Interviewer: The target is an NYN domain-containing protein from Brassica: MTAKIHVWWDMKDCPVPEGIDALRVRPSIEGGFKEQGYSGPVSIAAYGDHKQTPEHLLRALSSTGVAVVHIRSG

The starting binder is a nanobody, numbered sequentially along its chain: EVQLLESGGGLVQAGDSLRLSCAASGRTAGILSMGWFRQAPGKEREFVAAISLVFGNTYYADSVKGRFTISRDNAKNTVYLQMNSLKPEDTAIYYCAANAGIISVSPEHMREADYWGQGTQVTVSS

Backbone model:
């Protein structure tokens, strides 16, 4: 049985880089696990203050199954 | 089940450069961020630099900005710390740290890292 991996993504200090398609973020993370031999289930939660994140970015992440979790700053 | 091995430390003079390496081995699937801390005698361990293995973004302590550069080689599961313009106050044991399942370069998340190396000594004489 392959254990599920839970990825906690701090979008404030690790934002999606300029030039990277937000639709490719989840596949890239999963691809990295696959290269290291892991092919089991992966959940990804992206934590951030969504007032400071472009709405189109949030929609793209959600459409690929990344959980977008709002955390209020301050 | 993950081992971190630092190398590259040594004795140098002020103004010199050193490059530290940290190689991760074992079950490295899920290591998504790595970084460096250092501890001088009689002081608390302090954050130096971190890098995301997913995006390559970095974060540096103010005391090393402009002098140190963290980088990665994902194919070798290795991160590097290029230390230029070394000062006597950079003298410390440098520890590699790695997080499983966390994409973050913040000092707070890196201080609670799941895995730590044994450390490598850097001594900078004036």
């Amino acid at each position: 049985m392959t254990a599920k991996i839970h990825v906690w993504w701090d979008m404030k200090d690790c934002p999606v880089p300029e030039g990277i398609d937000a639709l490719r973020v989840r596949p890239s993370i999963e691809g990295g696990f696959k290269e290291q031999g892991y092919s089991g289930p992966v959940s990804i939660a992206a934590y951030g203050d969504h007032k400071q994140t472009p709405e189109h970015l949030l929609r793209a992440l959600s459409s690929t199954g990344v959980a977008v979790v709002h955390i209020r700053s301050g | 089940e993950v081992q971190l091995l630092e190398s590259g430390g040594g004795l140098v003079q002020a103004g010199d450069s050193l490059r530290l390496s940290c190689a991760a081995s074992g079950r490295t699937a899920g290591i998504l961020s790595m970084g460096w801390f250092r501890q001088a005698p009689g002081k608390e361990r302090e954050f130096v630099a971190a890098i995301s293995l997913v995006f390559g973004n970095t974060y540096y302590a103010d005391s090393v900005k402009g002098r140190f550069t963290i980088s990665r080689d994902n194919a070798k599961n290795t991160v590097y710390l290029q230390m230029n313009s070394l000062k006597p106050e950079d003298t410390a044991i440098y520890y590699c740290a790695a997080n499983a399942g966390i994409i973050s370069v913040s000092p707070e998340h890196m201080r609670e890292a799941d895995y730590w190396g044994q450390g490598t000594q850097v001594t900078v004489s004036s």

Where do they meet?

Designer: The binder's CDR3 pairs, backbone to backbone, with the target strand bearing W8 and D10, then reaches target D13. CDR2 covers the target's W9, C14, P17, V25 and I29, while CDR1 meets its V7, F33 and Q36. The structures and binding effects, however plausible, are all computed rather than measured.

Interviewer: The first candidate has N57G and S104T. In CDR2, N57 hydrogen-bonds to target D13's backbone and rests on C14; in CDR3, S104 also bonds to D13. Tighter or looser?

Designer: Far looser, by prediction, with no reliable pose. Glycine removes a bonding side chain and threonine may crowd the other site, so either substitution could be responsible.

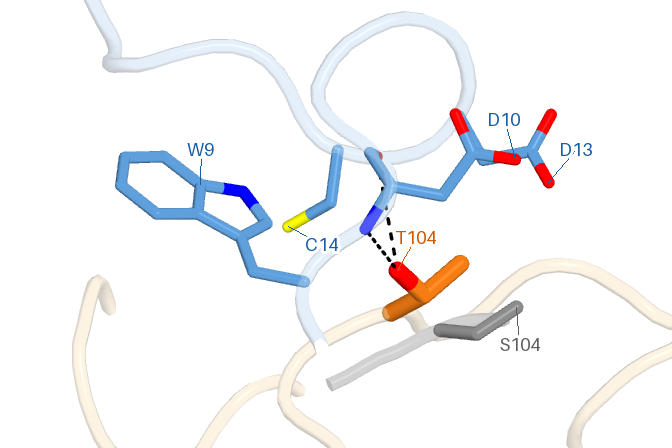
S104T beside target D10, D13 and C14, with the old side chain gray, the new one orange and the target blue. Here and below, any dashes link polar atoms that lie close in one sampled model; a bond that most other predictions lack is treated as absent in the text.

Interviewer: How does T28S, F55W and H109R compare with the parent sequence? T28 grazes target Q36, F55 lies against target W9, P17 and V25, and H109 against target D10.

Designer: It probably matches the parent sequence, which stays. S28 still grazes Q36, W55 keeps the same partners, R109 shifts to target W8, and binder V54 loses target I29. The hydrophobic patch apparently accommodates a larger ring.

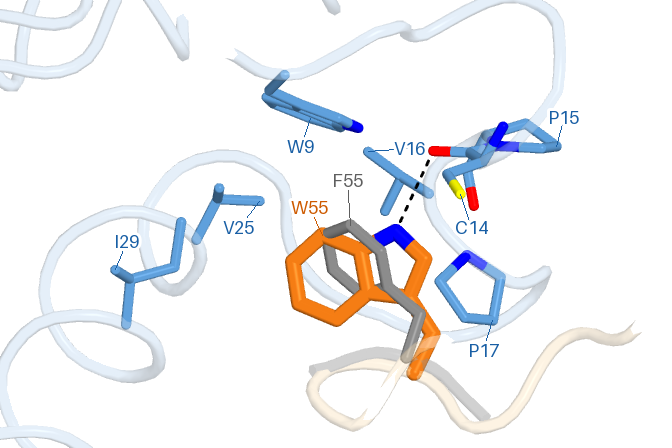
F55W among target W9, P17 and V25.

Interviewer: Do A29G, A100E and G101N make a better binder? A29's backbone bonds to target Q36, G101's to target W8, and A100 has no lasting contact.

Designer: Yes, the prediction improves, and this becomes the parent sequence. N101 keeps the W8 bond, E100 has no stable partner, and G29 only brushes target F33, Q36 and Y38. Binder N57 gains a bond to target P15's backbone, while L32 leaves F33. These contacts don't clearly explain the gain.

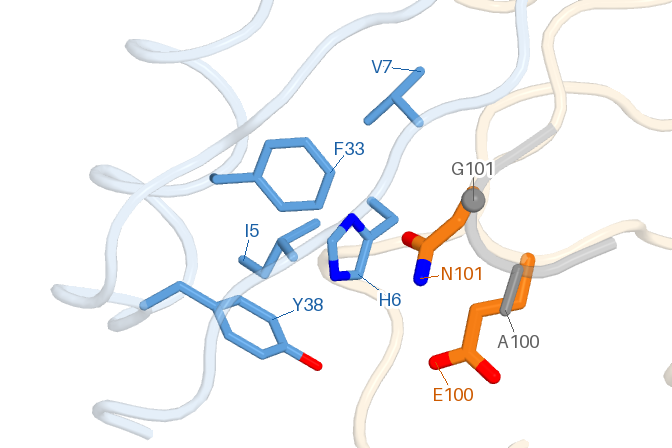
G101N and A100E near target H6, V7 and F33.

Interviewer: Would you expect I102N, S104F and V105N to loosen the hold? I102 skims target W8, S104 bonds to target D13, and V105 bonds to D13 through its backbone while touching D13 and C14.

Designer: Yes, the predicted hold loosens greatly. N102 still skims W8, F104 merely leans on D13, and N105 retains only C14. Despite gains elsewhere, including a bond from binder S106 to D13, the carboxylate probably misses its former partners.

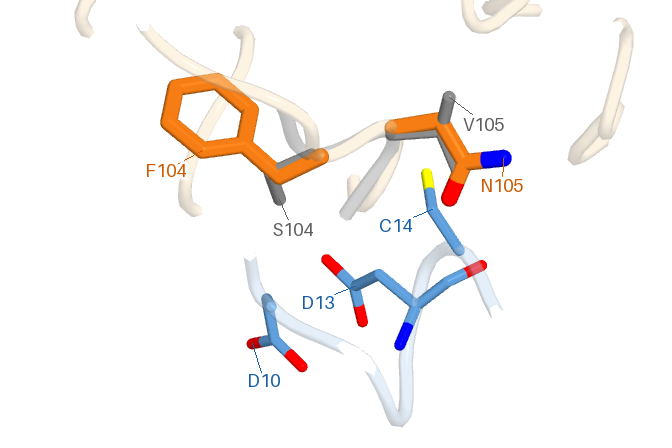
S104F and V105N beside target D13 and C14.

Interviewer: Take I102M, S104N and H109N, whose old residues respectively brush target W8, bond to D13 and touch D10. Better, worse or equivalent?

Designer: Much worse in the prediction, and no trustworthy pose emerges. Asparagine can donate hydrogen bonds, but may have the wrong reach to replace serine. The other substitutions could also contribute.

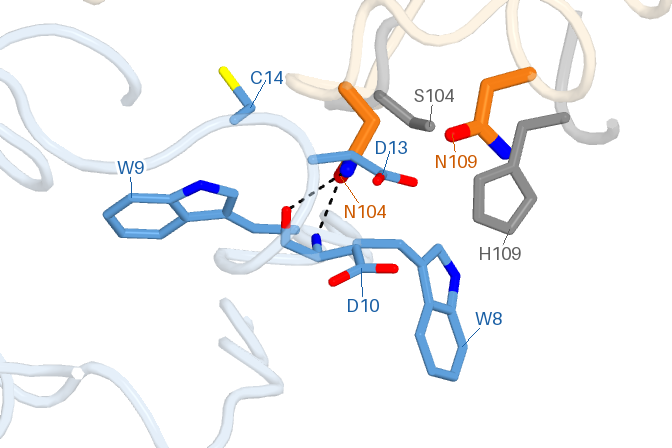
S104N and H109N near target W8, D10 and D13.

Interviewer: Next come N57Q, S104F and S106A. N57 touches target C14 and bonds to P15's backbone; S104 and the backbone of S106 bond to target D13. Tighter or looser?

Designer: Predicted to be far looser, without a dependable pose. Glutamine may overshoot asparagine's position, and the other substitutions strip hydroxyls from around D13.

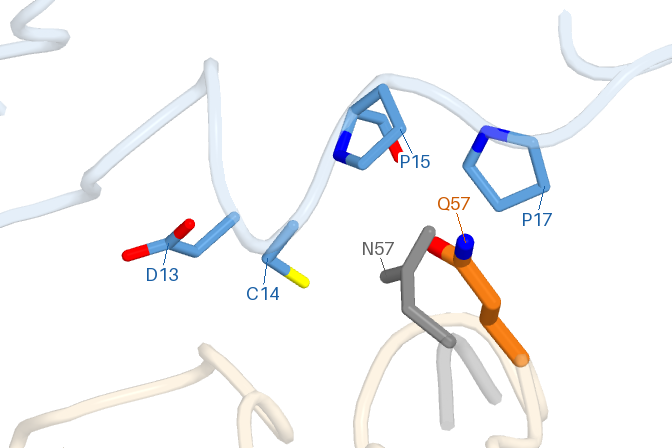
N57Q beside target D13, C14 and P15.

Interviewer: How do G30A and N57K compare with the parent sequence? G30 lightly touches target F33 and Y38, and N57 holds target C14 and P15.

Designer: This candidate probably underperforms it. A30 settles against F33, but K57 trades both partners for a bond to target D13's backbone, and binder V105 stops nestling against D13. A long, flexible lysine may suit this loop less than a compact amide.

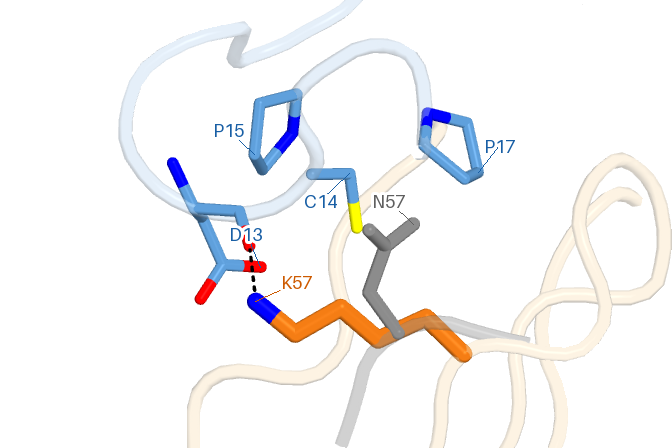
N57K beside target D13, C14 and P15.

Interviewer: Do L32D, S52R and I103V improve it? L32 sits against target V7, and S52 grazes target C14. I103 contacts target V7, W9 and C14, with backbone bonds to W8 and D10.

Designer: No, predicted binding is far worse, and the pose is uncertain. Likely costs are a charge beside hydrophobic V7, a bulky arginine near C14, and less nonpolar surface at binder position 103.

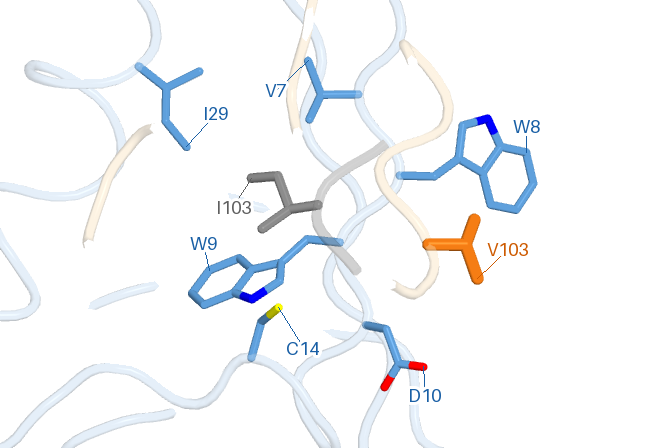
I103V, laid onto the parent sequence's pose, among target V7, W9 and C14.

Interviewer: Would L32S and N101L loosen the hold? L32 meets target V7, and N101's backbone pairs with target W8.

Designer: Yes, sharply, according to the prediction. S32 has no persistent contact, and binder N57 loses its bond to target P15. L101 keeps the pairing and reaches target I5 and F33, while binder I103 picks up target I29. Those additions apparently cannot offset the losses.

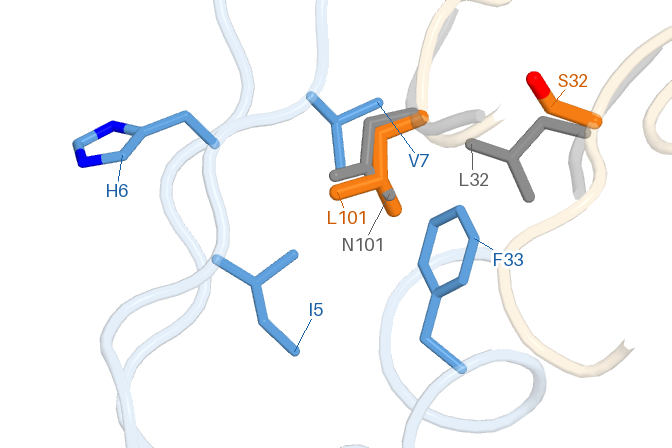
N101L and L32S near target I5, V7 and F33.

Interviewer: Consider R27H, F55M and I102V. R27 has no regular partner, F55 covers target W9, P17 and V25, and I102 skims target W8. Better, worse or equivalent?

Designer: About equivalent, as computed, so the parent sequence stays. H27 remains free, V102 sits closer against W8, and M55 keeps the patch and adds target V16. Hydrophobic bulk seems to matter more there than aromaticity.

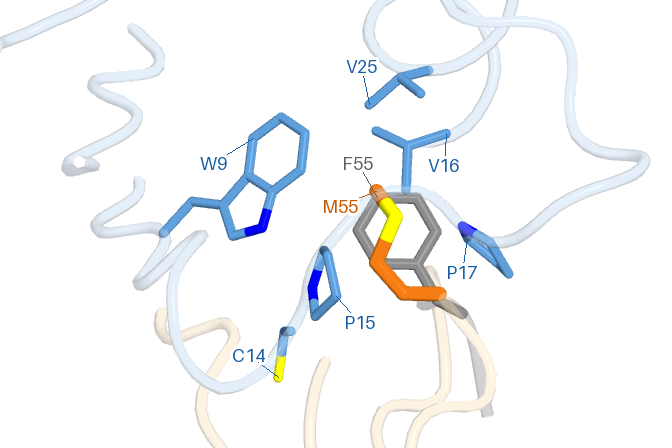
F55M among target W9, V16, P17 and V25.

Interviewer: Now R27N, F55I and S104Y, replacing the unengaged arginine, the ring over target W9, P17 and V25, and the serine bonded to target D13. Tighter or looser?

Designer: Far looser is the prediction, with no convincing pose. Branched isoleucine may fit poorly, but I suspect S104Y too, since every candidate replacing that serine so far fares badly.

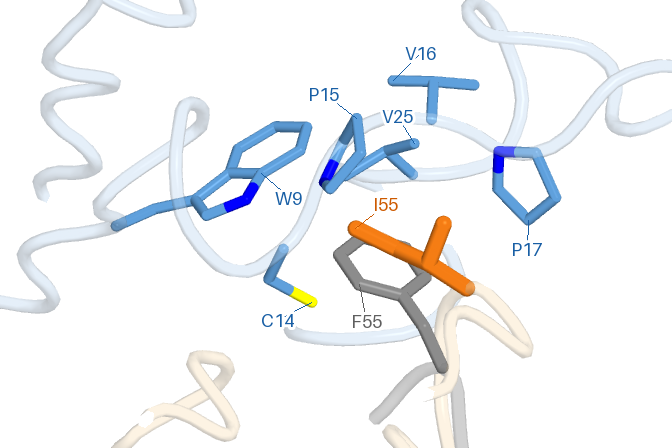
F55I among target W9, P17 and V25.

Interviewer: Weigh N57I and V105R against the parent sequence. N57 engages target C14 and P15; V105 touches target D13 and C14, and its backbone bonds to D13.

Designer: It probably underperforms by a wide margin. I57 contacts C14 and target P17 but cannot make the P15 bond. R105 adds a bond to D13's backbone and leaves C14. Binder T28 and F55 gain contacts, yet the original fit around this target loop seems more valuable.

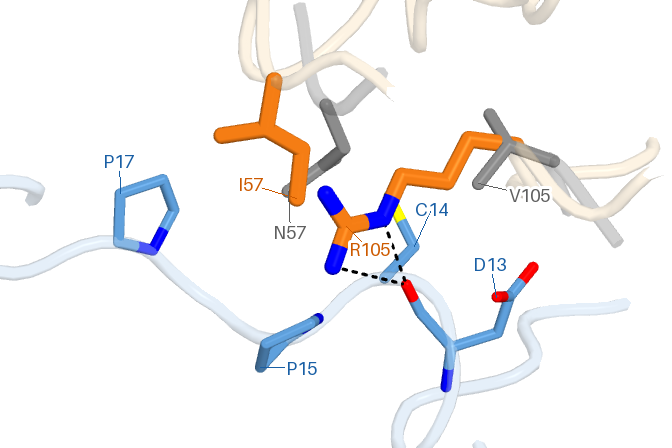
N57I and V105R around target D13, C14, P15 and P17.

Interviewer: Do L32I and S52M make a better binder? L32 rests on target V7, and S52 just reaches target C14.

Designer: No, a much worse one by prediction, with no reliable placement. Isoleucine preserves hydrophobicity, so its shape may matter, or methionine may be too long beside C14.

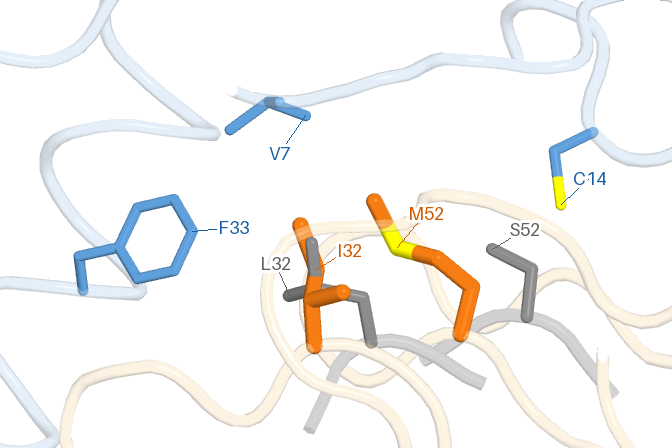
L32I and S52M near target V7, C14 and F33.

Interviewer: Would R27K, G29A and V54I loosen the hold? R27 is unengaged, G29 brushes target F33, Q36 and Y38, and V54 contacts target I29.

Designer: No, they are predicted to tighten it, giving a new parent sequence. The restored A29 nestles against F33 and Q36 and bonds to Q36 through its backbone, as binder T28 now does. K27 grazes Q36, I54 only skims I29, and binder N101 gains target V7. Better seating of CDR1 on the helix is plausible, though no substitution is isolated.

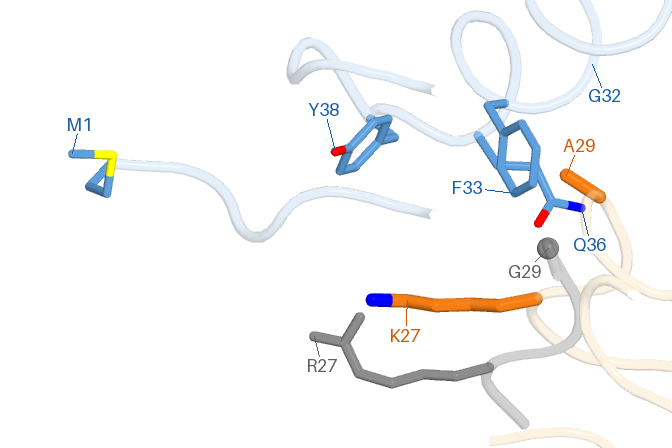
G29A and R27K near target F33, Q36 and Y38.

Interviewer: G26Y and S52T replace residues that lightly touch target Q36 and C14, respectively. Better, worse or equivalent?

Designer: Far worse, as modelled. T52 presses on C14, while Y26 finds no steady partner. Binder T28 loses a bond to Q36, A29 loses target F33, and N101 shifts from target V7 to I5. Replacing the flexible glycine may distort CDR1, or threonine's branch may fit badly.

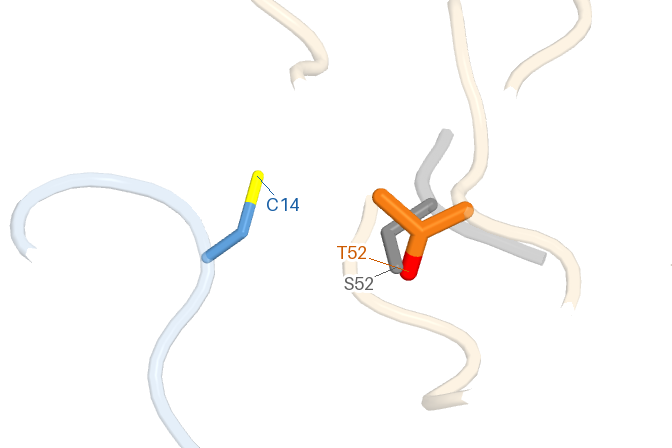
S52T beside target C14.

Interviewer: What about S52D and H109S? S52 grazes target C14, and H109 currently lies against target W8. Tighter or looser?

Designer: Tighter, by prediction, and it becomes the parent sequence. D52 makes fuller contact with C14, S109 has no lasting partner, and binder I102 loses its contact with W8. Threonine also reaches C14, so that contact alone doesn't explain the gain, which could come from either substitution.

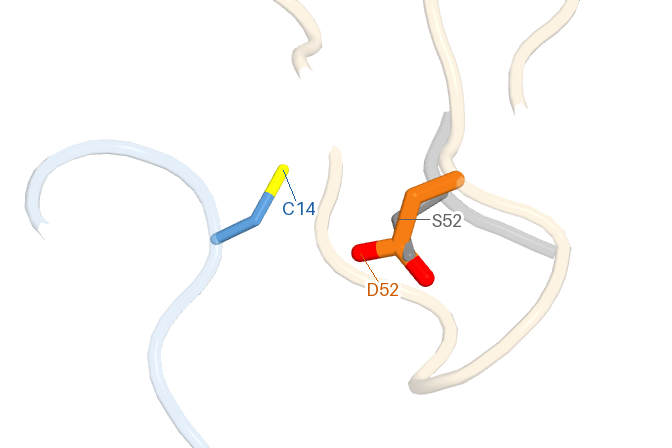
S52D beside target C14.

Interviewer: How do D52I and N101K compare with that parent sequence? D52 touches target C14; N101 touches target V7 and pairs with W8's backbone.

Designer: They probably fall far short. I52 keeps C14, and K101 keeps the pairing but moves to target I5 and F33, as leucine does. Binder K27 and A29 gain helix contacts, but T28 loses its bonds to target Q36 and A29 loses F33. A bulkier residue at 101 may displace CDR1, or position 52 may need polarity.

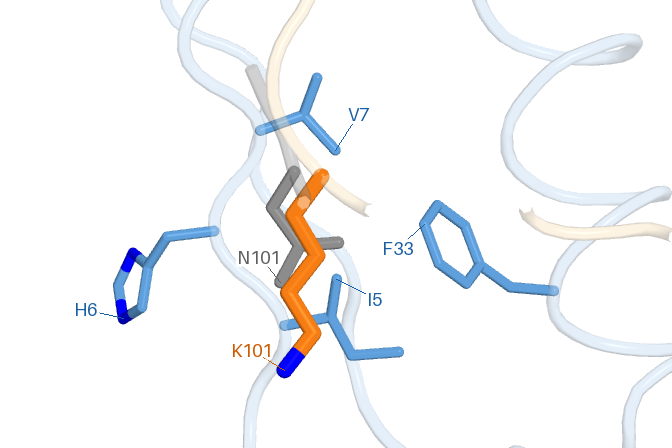
N101K near target I5, V7 and F33.

Interviewer: Do A29G, I54V and F55Y make a better binder? A29 contacts target F33, Q36 and Y38, with a backbone bond to Q36. I54 meets target I29, and F55 covers target W9, V16, P17, I20 and V25.

Designer: No, the prediction is far worse, without a credible pose. G29 and V54 both occur in an earlier parent sequence, which casts suspicion on tyrosine's hydroxyl in a hydrophobic patch, although undoing those substitutions may also cost something.

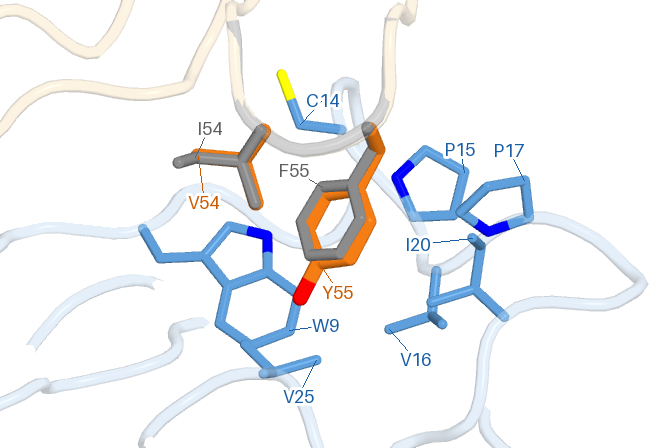
F55Y and I54V, laid onto the parent sequence's pose, near target W9, P17, V25 and I29.

Interviewer: Which design comes out best overall?

Designer: The one carrying R27K, S52D, V54I, A100E, G101N and H109S. Its predicted binding is far better than the start's, and its modelled interface is confident: EVQLLESGGGLVQAGDSLRLSCAASGKTAGILSMGWFRQAPGKEREFVAAIDLIFGNTYYADSVKGRFTISRDNAKNTVYLQMNSLKPEDTAIYYCAANENIISVSPESMREADYWGQGTQVTVSS

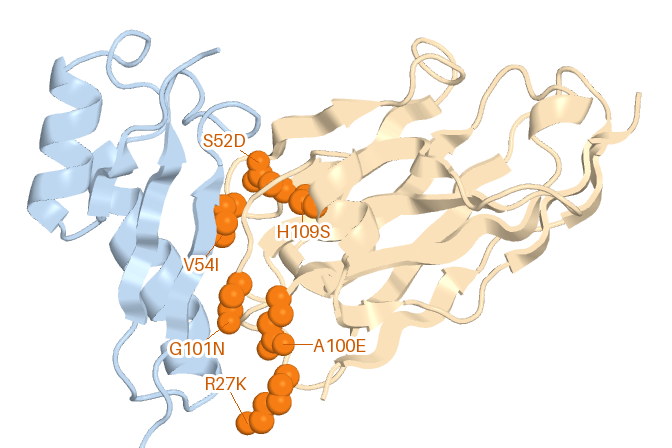
The final complex, with the target pale blue, the binder pale orange and side chains that differ from the start as orange spheres.

Interviewer: What does this target want from a binder?

Designer: The predictions favor CDR3 backbone pairing with target W8 and D10, through N101 and a hydrophobic I103. Around target D13 they favor small residues, namely S104's hydroxyl and the backbones of V105 and S106. In CDR2, they favor short, polar D52 and N57 beside target C14, I54 against target I29, and a large hydrophobic residue at 55, where tryptophan and methionine appear tolerated. In CDR1, L32 covers target V7, while T28 and A29 hold the helix at Q36.

They disfavor replacing S104, N57 or L32, putting leucine or lysine at 101, and placing long or branched hydrophobic residues at 52. Those warnings are inferences from combined substitutions, but several candidates show that gaining contacts can still leave predicted binding worse.